The binder covers a largely polar patch on a bacterial short-chain dehydrogenase/reductase (SDR), where the ends of two helices meet neighbouring loops. The patch offers exposed backbone, amide and charged side chains, and a little nonpolar surface. The binder is a nanobody (VHH) of 126 residues that reaches it with all three binding loops, CDR1, CDR2 and CDR3. All structures and binding effects described here are computed, and none has been measured.

Target sequence: MGPFTDDLLQNKVVLITGGATGLGRAMGEKFAQLGAKLAICGRREEVLQQTADELRQLGCEVWHQTCDVRDPAQITALVDAAELHYGGIDVLVNNAAGNFISPTERLSPRAVDAVLNIVLHGTFYTTLEVGKRWIEQGKNGTMLNIVTTYASTGSGYVVPSAAAKAGVLALTRSLAVEWASYGIRQVAIAPGPFPTEGAWSRLSPTPELEQKMIDRTPPATRWRRGGIGQPGRLSHLGLCRLY

Starting nanobody sequence: EVQLLESGGGLVQAGDSLRLSCAASGRTFSLDVMGWFRQAPGKEREFVAAIRLNVGKTYYADSVKGRFTISRDNAKNTVYLQMNSLKPEDTAIYYCAARDPNSTNNAFTPEAYAYWGQGTQVTVSS

In silico complex, binder last:
């Protein structure tokens, strides 16, 4: 841990879609170590409950609710309940993911739709719900949208997910321009090539990575860190690599 | 290091209009929202109106919607509160407040605001 990291997100509420497993859980654990209060959602209640219990045993403050991000009514209910429990949402992490590992020629149109509906439309719907509320509340906030590093390198066998994540990147870039005047920051995060539970710990220990996560939050002082690896040079492009 | 100076308060009759001004000085380029709160004797400070300085989006308490208008003049670093159709219950000390971008609280809560003026008295007689 760097000397500045133990409370960098103190009292910030972070809502993570797909927060019970994989990268979503790893990000949640790290954000909680930085002082954040977690709200996690996913489709499977038993998985959410198990993850929430494990995170609480580690000392994390966490609240959870099931939510299928394909359903706007469930997103409204999720955000209502999170705001009731915590008083507000400061950071939205759009991490809900889906894929079918398959040769592309074997995919059905329904399999393609299933991935697009979770990843692309789900990101759109959560972004609309939270963003509209922030604008009407005069509240600043940050959206962290999880994308892939290899959209151009040939992501064989996961083509619908790769396409959906390219759409998420485009959404991130456009809203970074459109919503900047409302104090809503948009950042794309591309995890490293090995996004396992252990990979997050290798990416998190340095003060520079933790500062990059903080620098995506809108306090003016964080943009003064200069050009070495600063996510701010990529913020209007909406991309930061997480290693 | 922002200073806020309110002016324009006074004694008026019910139905009258009054315009408050709040001039900001110091490091004003870091501010994102300015607003007005009021405090009547024996009551808690309550939200009145706010404006995002860069885009001009406005926010109002329900009790003042349609009667009060907040506006800005960025060249002068000044916000205004035009108060029309004043009522005796509008009697209060009116405080100007300013927020920096580090706050993530909504614009309606006093806790969102780092800088406060000394206040100006508005008294509305019946």
């Amino acid at each position: 841990m760097g000397p500045f990291t133990d409370d960098l997100l103190q009292n910030k509420v972070v809502l993570i879609t797909g927060g019970a497993t994989g990268l979503g859980r790893a990000m949640g654990e790290k954000f909680a170590q930085l002082g954040a209060k977690l709200a996690i959602c996913g489709r499977r209640e038993e998985v959410l409950q198990q993850t929430a219990d494990e995170l609480r045993q580690l000392g994390c403050e966490v609240w959870h609710q099931t939510c299928d991000v394909r359903d706007p009514a469930q997103i409204t209910a999720l955000v209502d309940a999170a705001e009731l429990h915590y008083g507000g949402i400061d950071v939205l992490v759009n991490n809900a993911a889906g894929n079918f590992i398959s040769p592309t020629e074997r995919l059905s149109p329904r399999a393609v739709d299933a991935v697009l509906n979770i990843v692309l439309h789900g990101t759109f719907y959560t972004t609309l719900e939270v963003g509209k509320r922030w604008i009407e509340q005069g509240k600043n906030g940050t959206m962290l949208n999880i994308v892939t590093t290899y959209a151009s390198t040939g992501s064989g066998y996961v083509v619908p997910s790769a396409a959906a994540k390219a759409g998420v990147l485009a959404l991130t870039r456009s809203l970074a321009v459109e919503w900047a005047s409302y104090g809503i920051r948009q950042v794309a995060i591309a995890p490293g090539p090995f996004p396992t539970e252990g990979a997050w710990s290798r990416l998190s220990p340095t003060p520079e990575l933790e500062q990059k996560m903080i620098d995506r939050t809108p306090p003016a002082t964080r943009w003064r860190r200069g050009g070495i690896g600063q996510p701010g040079r990529l913020s209007h492009l909406g991309l930061c690599r997480l290693y | 290091e922002v200073q806020l100076l309110e002016s324009g308060g006074g004694l008026v009759q019910a139905g009258d209009s009054l315009r408050l001004s709040c001039a900001a000085s110091g490091r004003t380029f870091s501010l994102d929202v300015m607003g007005w709160f009021r405090q009547a004797p024996g009551k808690e400070r309550e939200f009145v109106a706010a404006i995002r300085l860069n885009v001009g989006k406005t926010y109002y308490a329900d009790s003042v919607k349609g009667r009060f208008t907040i506006s800005r003049d960025n060249a002068k670093n000044t916000v205004y509160l035009q108060m029309n159709s004043l009522k005796p219950e509008d009697t209060a000390i009116y405080y100007c407040a300013a927020r920096d971008p580090n706050s993530t609280n909504n614009a309606f809560t006093p806790e969102a605001y780092a800088y406060w003026g000394q206040g100006t008295q508005v008294t509305v007689s019946s």

Residues are numbered sequentially along each chain, without an antibody numbering scheme. On the target, Ile135, Glu136 and Gln137 finish one helix and lead into the loop residues Gly138, Lys139 and Asn140. Ser181 and Tyr182 lie in the other helix, while Lys12 and Asp90 come from other loops. Each trial alters the best design so far, called the incumbent, and is compared with it.

## Trial 1: position 59

Tyr59Glu, in CDR2, is predicted to bind far more weakly than the starting design. The binder's tyrosine hydrogen-bonds to the backbone of target Ile135 and lies against Glu136 and Gly138. The variant has no reliable pose, so its contacts cannot be read. Glutamate probably fails to replace the ring's reach and flat surface, and it would bring negative charge near the target's Glu136. The change is dropped.

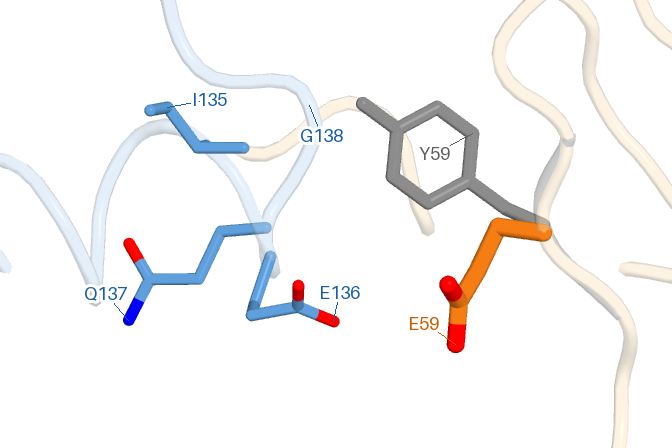
Tyr59Glu laid onto the earlier pose beside target Ile135 to Gly138, with the old side chain gray, the new one orange and target residues blue. Throughout, dashed lines are the polar contacts of just the one model drawn; the text counts only contacts that most of the models share.

## Trial 2: position 99

With Arg99Ile in CDR3, the modelled interface deteriorates sharply. The arginine donates hydrogen bonds to the backbone of target Gly138 and to Asn140. Isoleucine is shorter and its side chain has no donor, which may be why the variant finds no dependable placement. Arg99 stays.

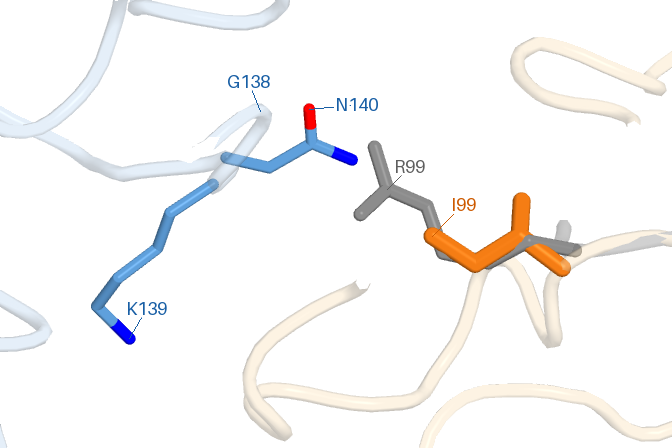
Arg99Ile laid onto the earlier pose, with target Gly138, Lys139 and Asn140.

## Trial 3: position 104

Thr104Ser leaves predicted binding about the same. This CDR3 threonine hydrogen-bonds to target Lys12 and Asp90, rests against Asp90, and bonds through its own backbone to Lys139. Serine keeps the backbone bond and touches Lys12, but loses the other interactions. The neighbouring binder residue, Ser103, also loses its backbone bond to target Asn140.

That so much can go at so little cost suggests these bonds contribute modestly, perhaps because water is an equally good partner. With nothing gained, the incumbent keeps threonine.

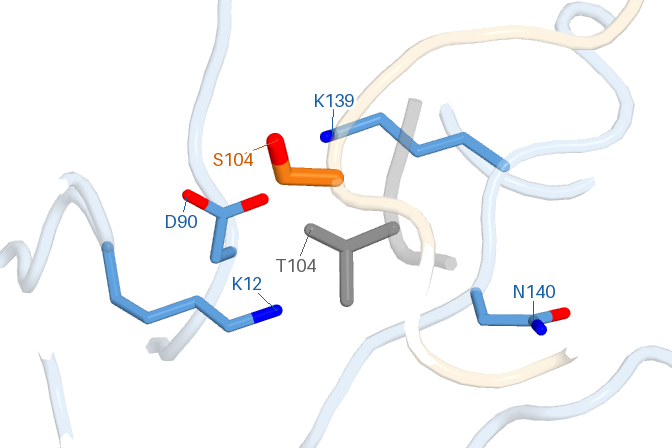
Thr104Ser with target Lys12, Asp90, Lys139 and Asn140.

## Trial 4: position 59

Tyr59Arg makes a much poorer predicted binder. Arginine might seem a good match for the target's Glu136, yet no convincing pose emerges to replace the tyrosine's packing and its bond to the Ile135 backbone. Since both charges fare badly here, the likelier requirement is tyrosine's shape, a rigid ring that covers the helix end and positions a hydroxyl. The starting design remains the incumbent.

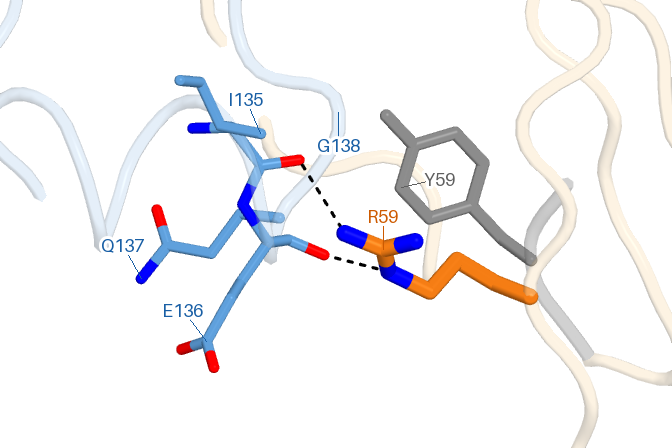
Tyr59Arg beside target Ile135, Glu136, Gln137 and Gly138.

## Trial 5: positions 59, 99 and 108

The combination Tyr59Arg/Arg99Asn/Phe108Ser scores far below the incumbent in predicted binding. It removes the tyrosine at the helix end, shortens the side chain that reaches target Gly138 and Asn140, and takes away the CDR3 ring that lies on target Gln137. The resulting pose is too uncertain to interpret. Tyr59Arg is very damaging alone, so this trial says little about the other two changes. All three are discarded.

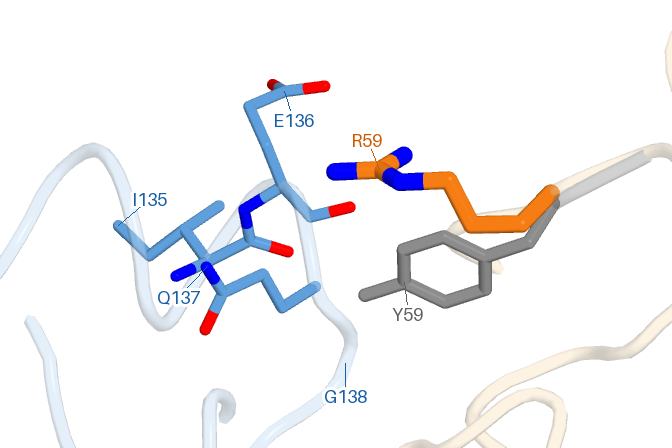
Tyr59Arg from the combined variant, laid onto the earlier pose by target Ile135 to Gly138.

## Trial 6: position 101

Pro101Arg, in CDR3, is predicted to boost binding. Both proline and arginine hydrogen-bond to target Asn140 through their backbone, and the new side chain gains no steady partner, so the contacts do not explain the improvement. Releasing proline's constraint might let the loop settle more comfortably, or the added charge might help at a distance. Arg101 is carried forward in the new incumbent.

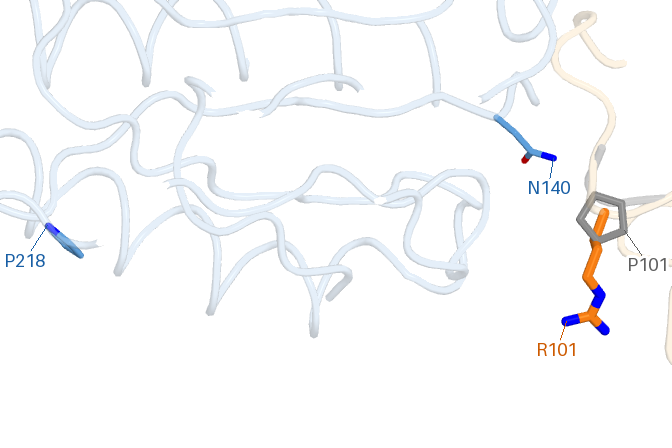
Pro101Arg with target Asn140 and Pro218.

## Trial 7: position 103

The variant carrying Ser103Leu is predicted to bind more weakly. This CDR3 position keeps its backbone hydrogen bond to target Asn140, and the binder's Thr104 gains some packing against the same residue. Nothing in these contacts accounts for the decline. The leucine side chain finds no target surface to cover, and the change is not kept.

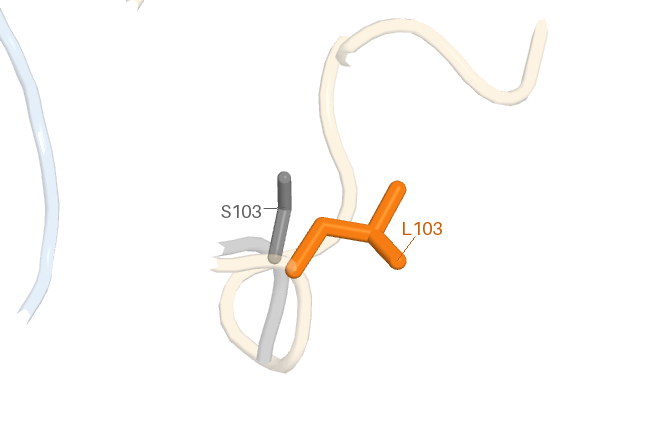
Ser103Leu, with no target residue close enough to be drawn.

## Trial 8: position 108

Phe108Ile diminishes predicted binding. The phenylalanine in CDR3 lies against target Gln137, whereas isoleucine makes no lasting contact with the target. A broad ring can cover a glutamine side chain that a shorter, branched residue may not reach. That loss could contribute, though a change in how the loop is supported is also possible. The incumbent is unchanged.

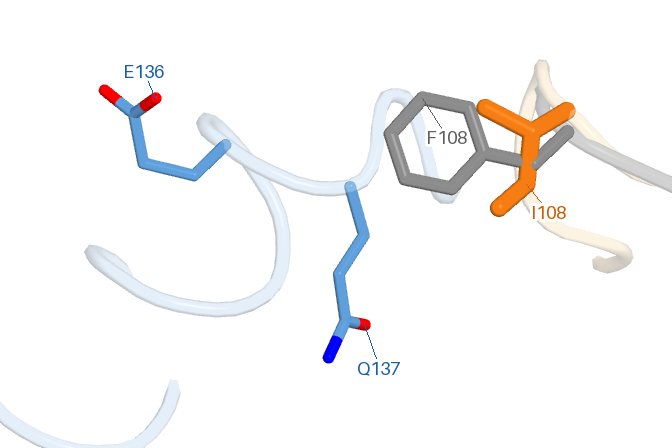
Phe108Ile near target Glu136 and Gln137.

## Trial 9: position 103

Ser103Ile scores level with the incumbent for predicted binding. As with leucine, the backbone bond to target Asn140 survives and binder Thr104 comes to rest against Asn140. The same contacts thus accompany different outcomes, so hydrophobicity alone cannot explain leucine's penalty. Branching may matter to the loop's shape, but that is conjecture. Serine is retained.

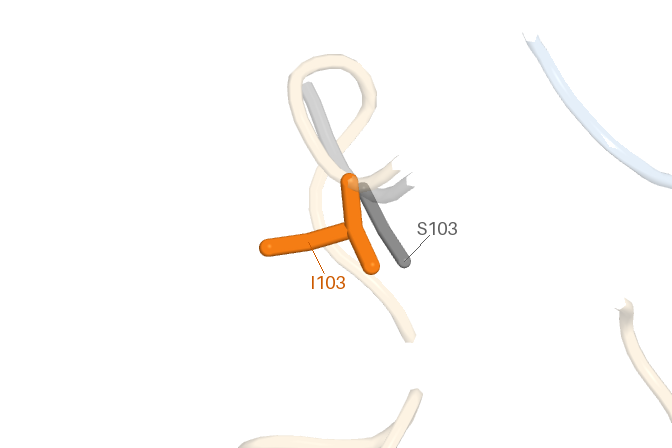
Ser103Ile, shown without target residues because none lies close enough.

## Trial 10: position 55

After Val55Ile in CDR2, the modelled interface improves. Valine sits against target Ser181 and Tyr182, and isoleucine keeps both partners. It preserves valine's branching and adds one carbon, which plausibly fills the space beside the tyrosine ring more completely. Binder Thr104 also regains packing against target Asp90, a contact seen in the starting design, so the benefit may not be entirely local. Ile55 joins Arg101 in the incumbent.

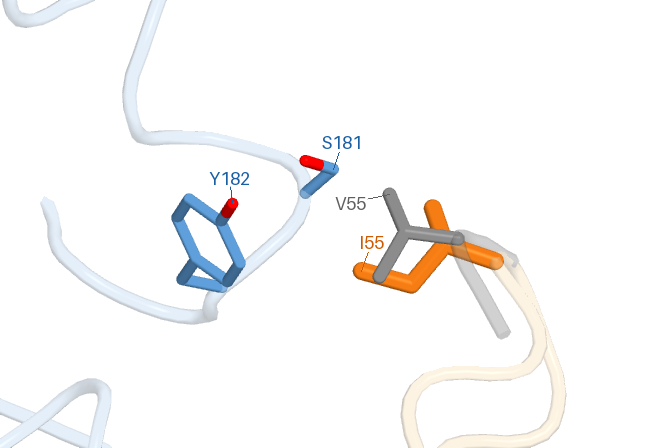
Val55Ile against target Ser181 and Tyr182.

## Trial 11: positions 52, 99 and 102

Arg52Phe/Arg99Tyr/Asn102Ser is predicted to diminish binding greatly. Arg52, in CDR2, hydrogen-bonds to target Asn140 and to the backbones of Gly138 and Tyr182, and also lies against Tyr182. Arg99 shares the Gly138 and Asn140 partners, while Asn102 in CDR3 has no regular contact with the target.

The variant cannot be placed with confidence. Aromatic rings are unlikely to reproduce the arginines' spread of hydrogen-bond donors, although the damage cannot be divided among three simultaneous changes. None is kept.

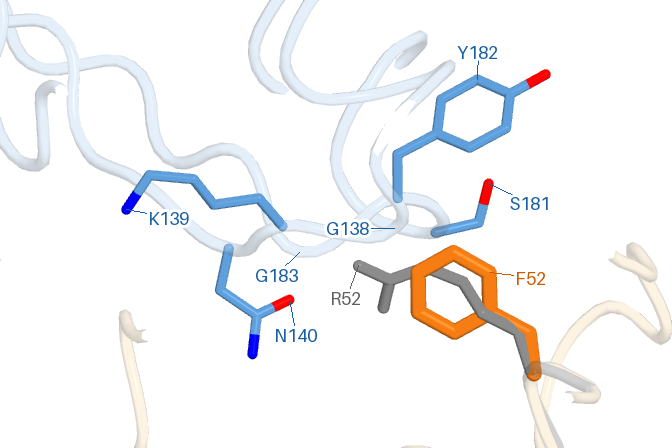
Arg52Phe from the combined variant, laid onto the earlier pose by target Gly138 to Asn140 and Ser181 to Gly183.

## Trial 12: position 32

Asp32Asn, in CDR1, scores far below the incumbent in predicted binding. The aspartate hydrogen-bonds to target Asn140, and with asparagine no trustworthy pose is found. The two side chains are nearly the same size, but asparagine removes the charge and turns an accepting oxygen into a donating nitrogen group. The site probably needs the carboxylate, either as an acceptor for Asn140 or to steady the binder's arginines that converge on it. Asp32 remains.

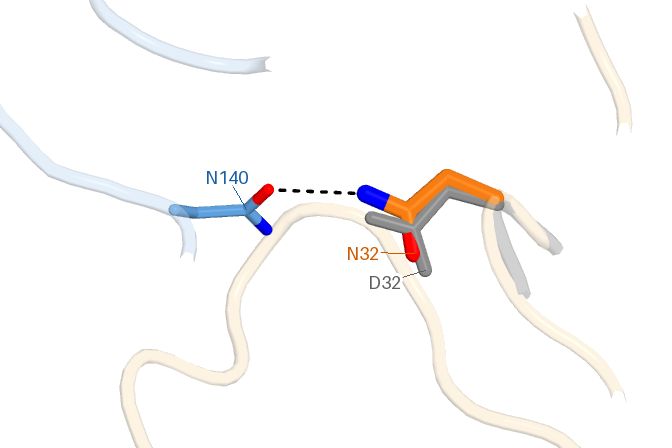
Asp32Asn beside target Asn140.

## Trial 13: position 52

Arg52Leu yields a far poorer predicted binder, again without a well-defined pose. Here the arginine is replaced alone, which shows its importance more clearly than the combined trial does. Leucine might offer some packing to target Tyr182, but its side chain cannot hydrogen-bond to Gly138, Asn140 or Tyr182. Together with the phenylalanine variant, this suggests a need for a long donor that bridges the target's loop and the second helix. The change is rejected.

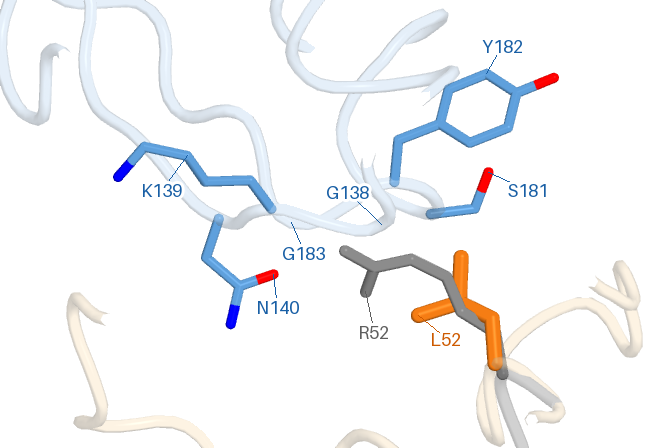
Arg52Leu laid onto the earlier pose, with target Gly138 to Asn140 and Ser181 to Gly183.

## Trial 14: position 106

With Asn106Asp in CDR3, the nanobody is predicted to bind more weakly. Both residues lie against target Gln137, so no lost contact explains the result. One possibility is that a carboxylate, which is costly to strip of water, gains no compensating partner here. The neutral amide stays.

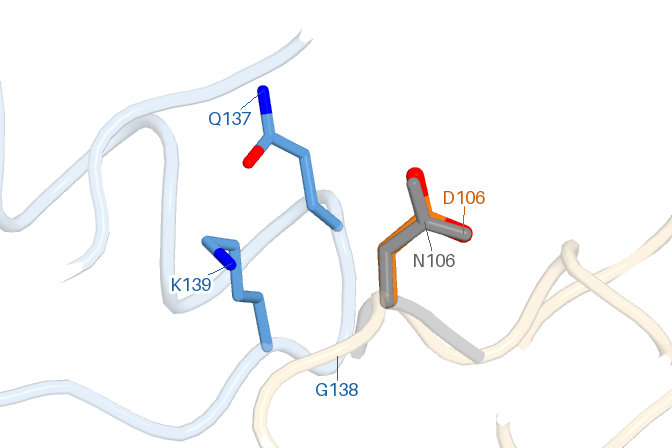
Asn106Asp near target Gln137, Gly138 and Lys139, with the old binder laid onto the new pose.

## Trial 15: positions 33, 108 and 110

Val33Phe/Phe108Arg/Pro110Leu is predicted to bind more tightly. In CDR1, Val33 has no steady contact, whereas Phe33 settles against target Gly138. Glycine has no side chain, which leaves room for a ring to approach the backbone. In CDR3, Arg108 gives up the phenylalanine's packing on target Gln137 and only grazes Glu136 and Gln137. Neither proline nor leucine at binder position 110 engages the target consistently.

The new ring is an attractive explanation, but no variant isolates any of these changes. The result does show that Phe108 is dispensable in this combination, despite the earlier decline with isoleucine. All three changes enter the incumbent.

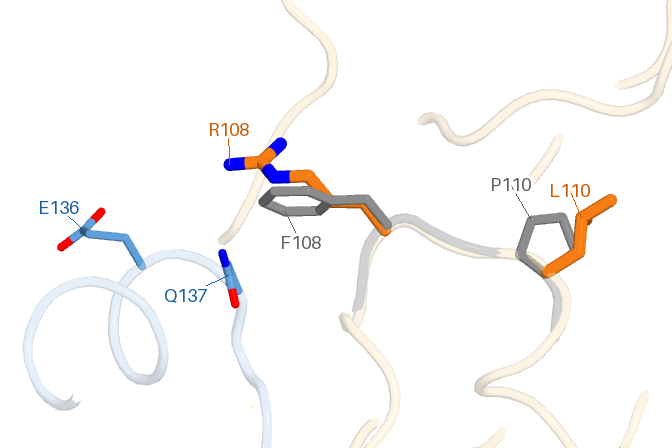
Phe108Arg and Pro110Leu with target Glu136 and Gln137.

## Trial 16: position 57

Lys57Arg, in CDR2, makes little difference to predicted binding. The incumbent's lysine lies against target Ile135, without the salt bridge to Glu136 that it has in the starting design. Arginine keeps the packing and restores that bridge. An exposed ion pair may gain little over separate hydration of its partners, which would fit the flat result. Lysine is kept.

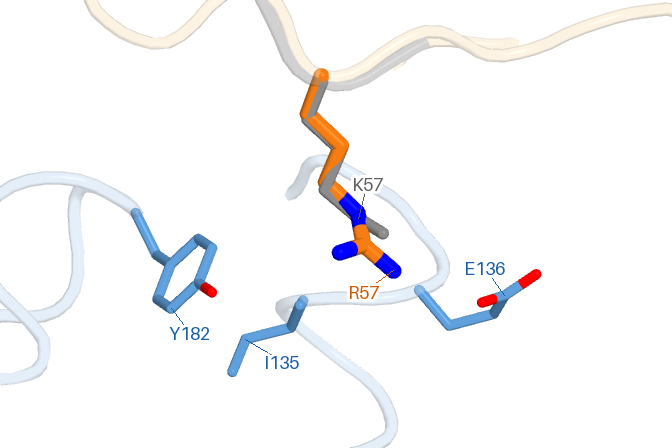
Lys57Arg with target Ile135, Glu136 and Tyr182.

## The final design

The best design overall carries Val33Phe/Val55Ile/Pro101Arg/Phe108Arg/Pro110Leu. It is predicted to bind far more tightly than the starting nanobody, and its interface is modelled with confidence.

Final nanobody sequence: EVQLLESGGGLVQAGDSLRLSCAASGRTFSLDFMGWFRQAPGKEREFVAAIRLNIGKTYYADSVKGRFTISRDNAKNTVYLQMNSLKPEDTAIYYCAARDRNSTNNARTLEAYAYWGQGTQVTVSS

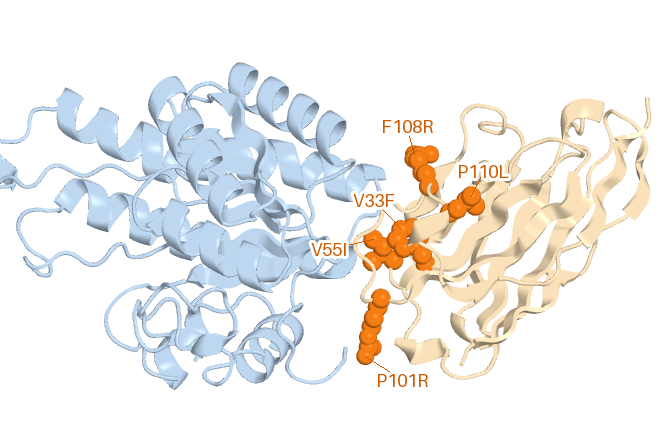
The whole final complex, with the target pale blue, the binder pale orange and side chains that differ from the start as orange spheres.

## What this target wants

The predictions favor a precise polar network around target Gly138 and Asn140. On the binder, that means a carboxylate at 32, arginine's long donating side chain at 52 and 99, and tyrosine at 59 to cover the helix end and bond to the target's Ile135 backbone. Every tested replacement at these positions comes with a large predicted loss.

Around this core, they favor isoleucine at binder position 55 against target Ser181 and Tyr182, arginine over proline at 101, and Phe33, Arg108 and Leu110 as a set. CDR3 also holds the target through its backbone, including a bond from binder Ala107 to target Gln137. There is some latitude for serine at 104, isoleucine at 103 and arginine at 57, though none brings a predicted gain.

The predictions argue against nonpolar replacements for the core arginines, a neutral amide at 32, either charge at 59, leucine at 103, isoleucine at 108 and aspartate at 106.